# Designing a minibinder against a YdhG-like protein

The target was a YdhG-like domain-containing protein from Micrococcales, possibly a single domain of it. Its site spanned several strands and neighbouring loops, mixing aromatic and methionine side chains with polar groups and lysines.

Target sequence: MASTPVTTYVAGLAPPLREVAERLVEILDAGLEGRDGVMWHGHPVWMDGKTPVAGFKAYSAYVTLMLWQGQRIDDATGRLAGSGSAQMASTKIATVDDIGEATISGWLQAVDDLPAA

Starting binder, 92 residues: QYYLLEQAFGEDYEEVVKELAKMGVPREEFEAQLFFIKEEAEDLGKDKAAELLETEEFKERAAIVIARLMKEQGKTVDQAFAELRKDILSQQ

All structures and binding effects here were computed, so however plausible, they remain predictions without measurement. Each variant carried two mutations in the binder and was compared with the template, the best design up to that point.

## Helix 3 across the site

When we introduced F to K at position 36 and D to E at position 43, we saw far looser predicted binding. The binder's F36 had rested against the target's H43, K57 and M66, while D43 hydrogen-bonded to the target's S60. The variant could not be placed reliably. Lysine probably suited neither the greasy methionine nor the positive K57, although the longer acid may also have hurt.

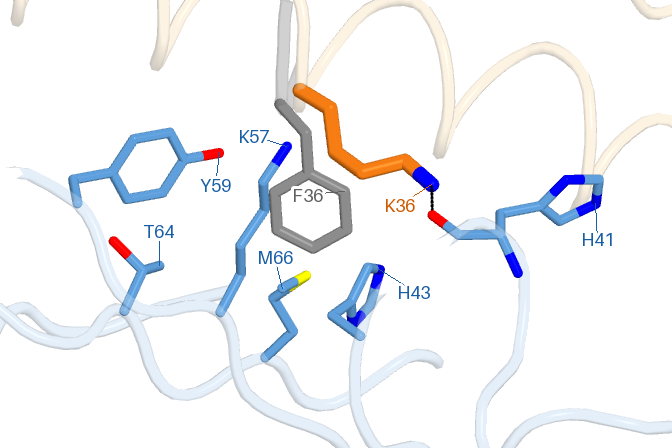
F to K at position 36 near the target's H43, K57 and M66, with the old side chain gray, the new one orange and target residues blue. These views use one predicted model apiece and draw its polar contacts as dashes; the description keeps to bonds found in a majority of the models.

When A to N at position 32 and F to T at position 35 went into the binder, predicted affinity fell. N32 traded alanine's contact with the target's W68 for contact with M88 and a hydrogen bond to S85. T35 kept the target's S83 but lost M66 and S90, and the binder's E29 let go of the target's H41. New polar contacts apparently did not repay the lost packing.

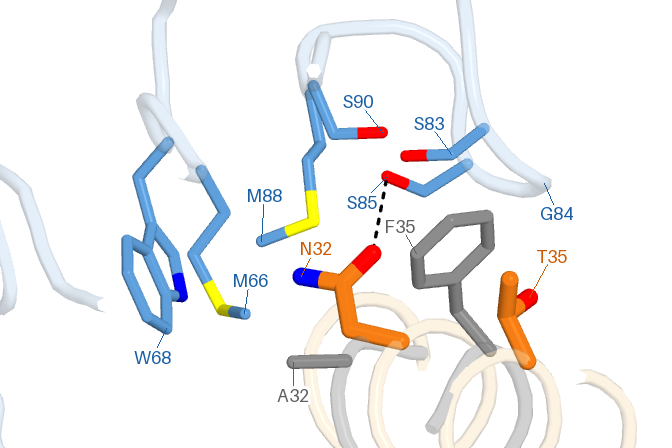
A to N at position 32 and F to T at position 35, near the target's M66, W68 and S85.

With E to N at position 29 and Q to V at position 33, the binder was predicted to bind far less readily. Both original residues had touched the target's H41, with E29 hydrogen-bonding to it and also lying against W40. No dependable arrangement emerged, perhaps because both side chains were shortened at once.

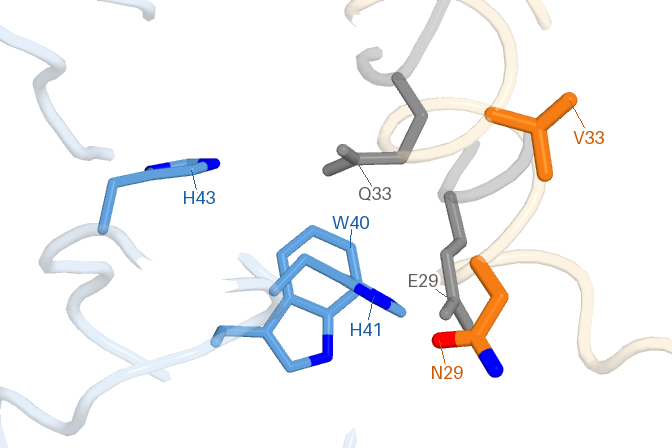
E to N at position 29 and Q to V at position 33, overlaid on the earlier pose by the target's W40 and H41.

Introducing E to A at position 39 and E to L at position 40 gave much looser modelled binding. The binder's E39 had hydrogen-bonded to the target's Y59 and T64, and E40 had leaned on Y59. Neither replacement could make such bonds, which may explain why the variant found no convincing fit.

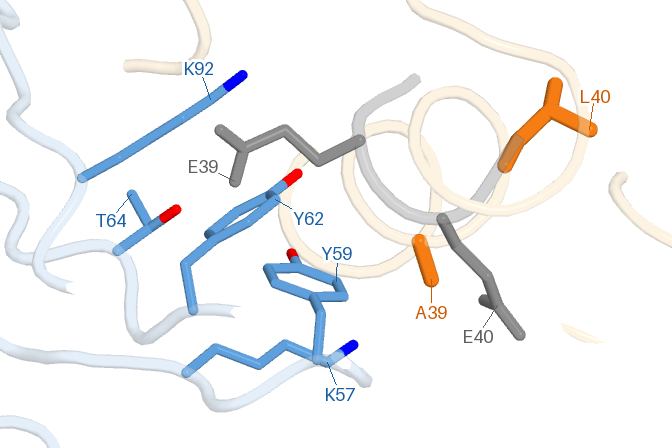
E to A at position 39 and E to L at position 40, overlaid on the earlier pose near the target's Y59 and T64.

When we put in Q to H at position 33 and E to R at position 40, computed affinity dropped steeply. The old residues had touched the target's H41 and Y59 respectively, but the new complex was too uncertain to read. Arginine near the target's K57 was a plausible source of repulsion.

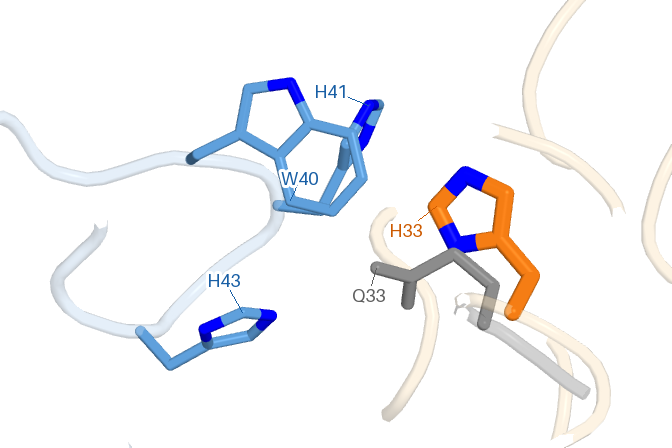
Q to H at position 33 beside the target's W40, H41 and H43.

Carrying F to S at position 35 and E to Q at position 39, the binder was expected to engage far less readily, and its placement was unresolved. Serine was probably too small to cover the target's M66, S83 and S90 as phenylalanine had. Glutamine kept glutamate's length but lacked its charge, close to the target's K92.

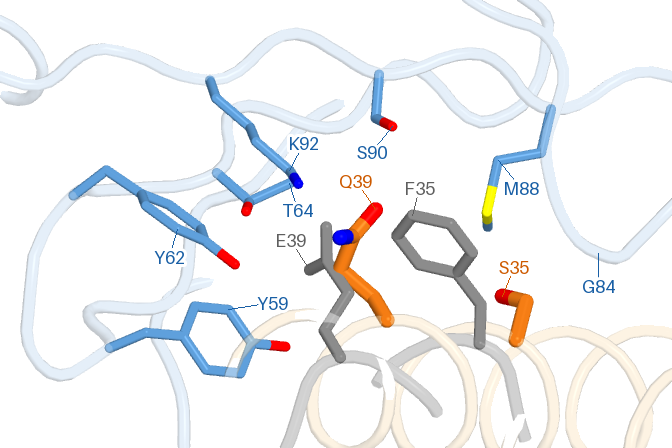
F to S at position 35 and E to Q at position 39, near the target's Y59, T64, S90 and K92.

With E to R at position 39 and D to Y at position 43 introduced, predicted binding was again far looser, with no trustworthy structure. The two acids had hydrogen-bonded to the target's Y59, T64 and S60. Both replacements were bulkier, and arginine would have brought positive charge toward the target's K92. The starting design remained the template.

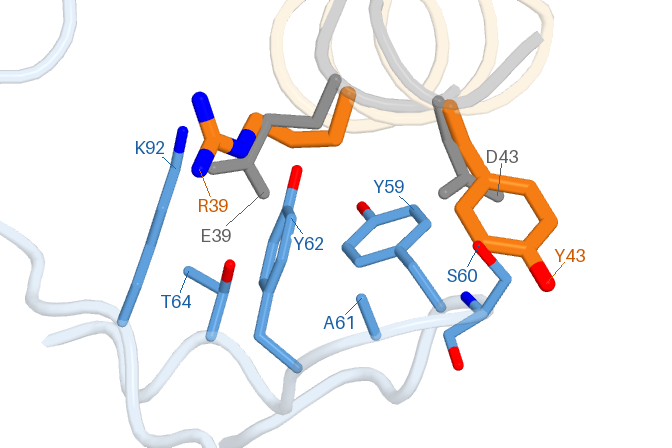
E to R at position 39 and D to Y at position 43, overlaid on the earlier pose near the target's Y59, S60 and K92.

## Around the target's H41 and K57

When we put E to D at position 40 and D to E at position 78 into the binder, predicted affinity rose. The shorter D40 exchanged packing on the target's Y59 for a salt bridge with K57. On helix 6, the longer E78 lay against the target's H41, where aspartate had made a hydrogen bond. Either could have supplied the gain, and both were carried into the new template.

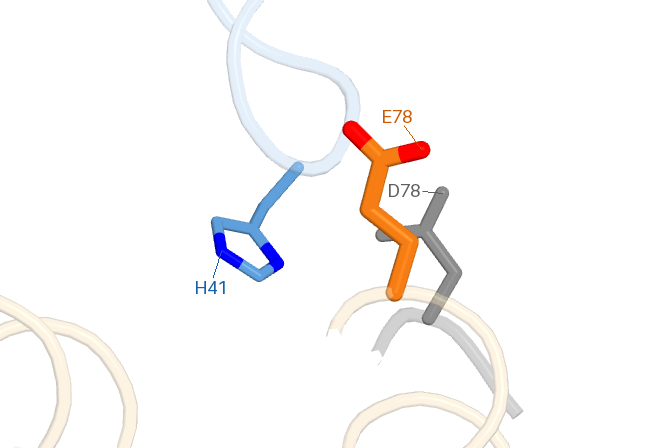
D to E at position 78 beside the target's H41.

Given E to Q at position 29 and D to S at position 40, the binder was predicted to bind about as before. Q29 preserved the contact with the target's W40 and the hydrogen bond to H41, suggesting that charge was unnecessary there. S40 only grazed the target's K57 and Y59, so the salt bridge seemed dispensable in this pairing. The template was kept.

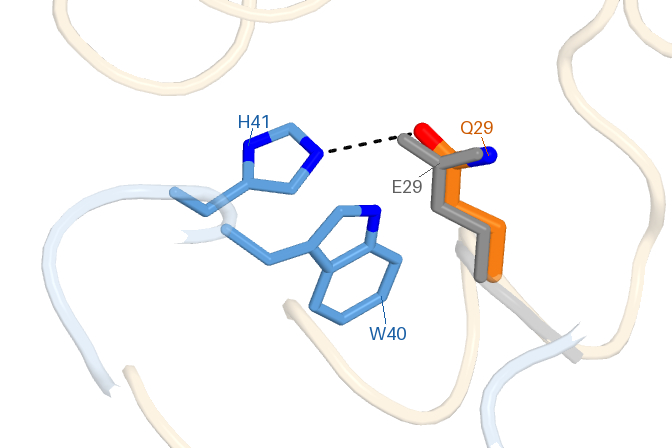
E to Q at position 29 beside the target's W40 and H41.

When we introduced Q to L at position 33 and F to M at position 36, modelled binding loosened. L33 still touched the target's W40 and H41 but could not make the hydrogen bond to H43 that glutamine formed in this template. M36 retained the target's H43, K57 and M66, but lost W68 and a backbone hydrogen bond to Y59. A flexible chain may have filled this space less well than a ring.

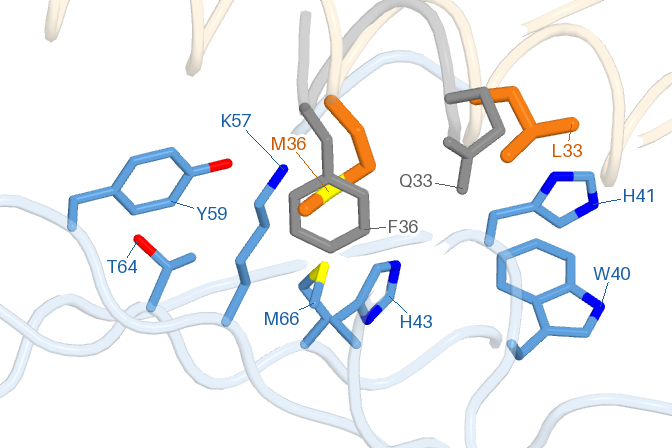
Q to L at position 33 and F to M at position 36, among the target's W40, H43, K57 and M66.

Putting in Q to K at position 33 and E to T at position 78 lowered the expected affinity. K33 likewise kept the target's W40 and H41 while losing the bond to H43. The short T78 hardly reached the target's H41, and the binder's F81 lost contact with it too, suggesting a weaker hold by helix 6.

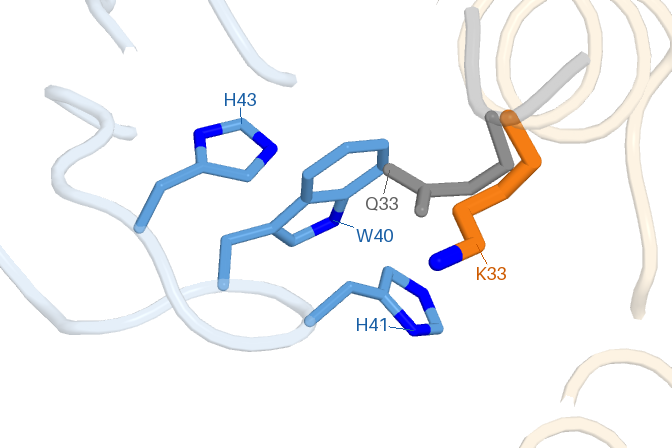
Q to K at position 33 near the target's W40, H41 and H43.

With E to M at position 39 and E to N at position 78, the binder was predicted to bind much less readily and had no settled position. In this template, E39 had hydrogen-bonded to the target's T64 and formed a salt bridge with K92, neither of which methionine could reproduce. Asparagine may also have fallen short of the target's H41.

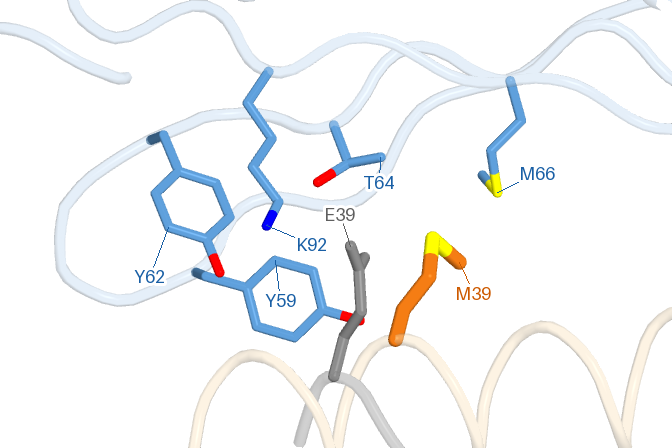
E to M at position 39 near the target's Y59, T64 and K92.

Introducing E to K at position 29 and D to Y at position 40 gave far looser computed binding and no credible complex. The old acids had bonded to the target's H41 and K57. Since neutral glutamine and serine had been tolerated here, the added positive charge or bulk seemed likelier causes than the missing acids.

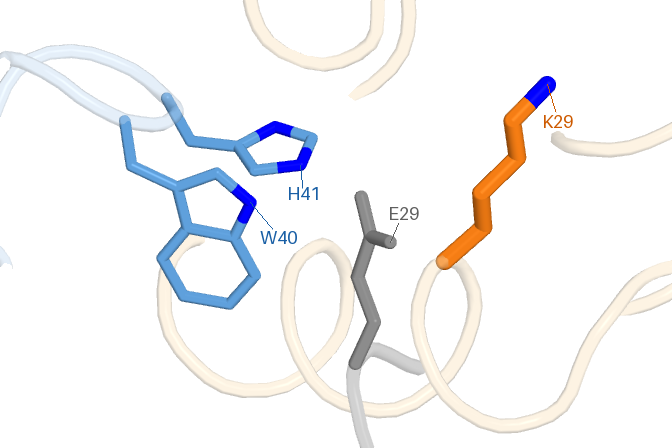
E to K at position 29, overlaid on the earlier pose beside the target's W40 and H41.

## The two ends of the helix 3 contact

When we put in E to N at position 39 and D to S at position 43, predicted affinity fell sharply, leaving the docking uncertain. Both replacements were polar, but shorter and uncharged. They probably could not maintain the acids' bonds to the target's T64, K92 and S60.

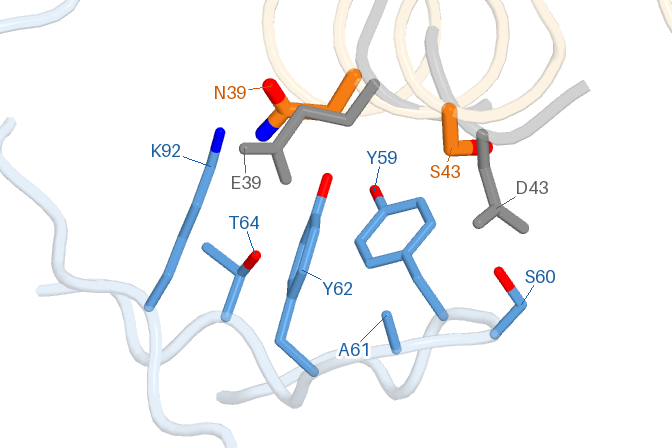
E to N at position 39 and D to S at position 43, near the target's S60, T64 and K92.

Bearing E to N at position 29 and E to L at position 31, the binder was predicted to bind more readily, and became the template. N29 gave up the hydrogen bond to the target's H41, kept W40 and reached P52. L31 lay against the target's S85, as glutamate had, while the binder's E28 gained a hydrogen bond to S85 and contact with Q87. This end of the helix may have seated better, though neither mutation was isolated. The earlier failure of N29 therefore probably depended on its partner, V33, or on that older template.

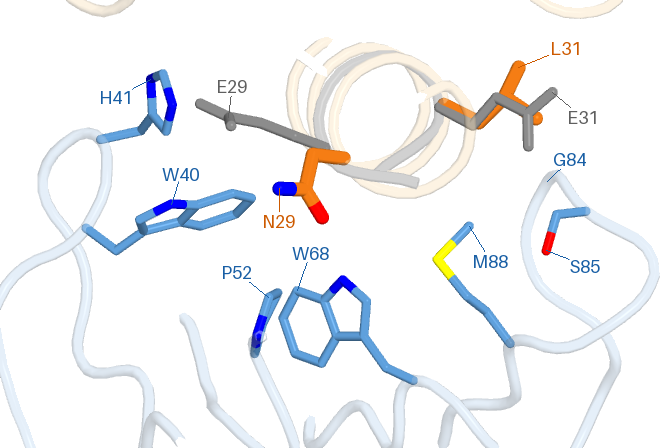
E to N at position 29 and E to L at position 31, near the target's W40, P52 and S85.

## The middle of helix 3, and helix 6

When we introduced D to E at position 40 and Q to E at position 79, we saw much looser predicted binding. E40 kept the salt bridge to the target's K57 and added contact with Y59, while position 79 made no lasting contact before or after. These local contacts did not explain the drop. Elsewhere, the binder's E78 lost a hydrogen bond to the target's H41 backbone and F81 left H41, so the added charge may have disturbed helix 6.

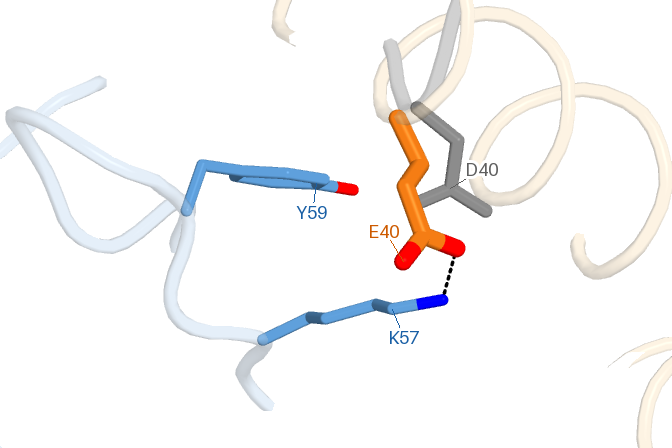
D to E at position 40 beside the target's K57 and Y59.

Putting F to I at position 36 and E to R at position 39 into the binder greatly reduced modelled affinity. The binder adopted a different pose, in which neither residue held a stable contact. Losing the ring against the target's H43, K57, M66 and W68, while reversing the charge beside T64, probably undid the original fit.

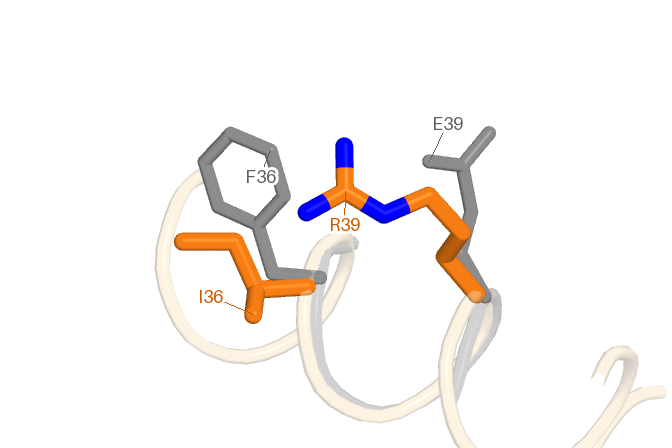
F to I at position 36 and E to R at position 39, with the old binder overlaid on the new pose and no target residue near enough to draw.

With F to Q at position 36 and E to Q at position 78, the binder was expected to bind far less readily. Q36 hydrogen-bonded to the target's H43 and still touched M66, but lost K57, W68 and the backbone bond to Y59. Q78 stayed against the target's H41 without bonding to its backbone. One new hydrogen bond seemed poor compensation for these losses.

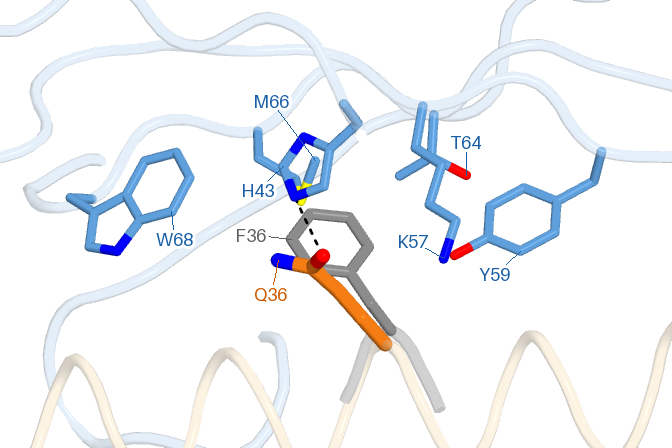
F to Q at position 36 among the target's H43, K57, M66 and W68.

## The whole interface

The best design combined E to N at position 29, E to L at position 31, E to D at position 40 and D to E at position 78. Its predicted binding was far better than the start's, with a confidently modelled interface.

Final sequence: QYYLLEQAFGEDYEEVVKELAKMGVPRENFLAQLFFIKEDAEDLGKDKAAELLETEEFKERAAIVIARLMKEQGKTVEQAFAELRKDILSQQ

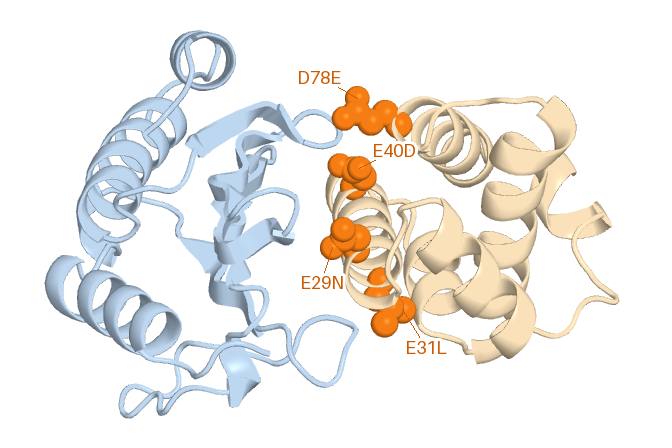
The final complex, with the target pale blue, the binder pale orange and the side chains changed from the start as orange spheres.

Because mutations came in pairs, the preferences at single positions were inferences. The predictions favored a nonpolar centre on helix 3, with the binder's F35 and F36 covering the target's M66 and its neighbours, and A32 against W68. Beside it they favored acids, E39 for the target's Y59 and T64 and D43 for S60. Every variant that replaced F35, F36, E39 or D43 fared worse.

Around the target's W40 and H41, the predictions favored Q33 and a long acid at binder position 78, supported by F81. N29 and L31 did well together, as did D40 with E78, and the small S40 was tolerated alongside Q29. They argued against stripping out the central rings, placing positive charge near the target's K57 or K92, crowding binder position 40, and loosening helix 6 from the target's H41.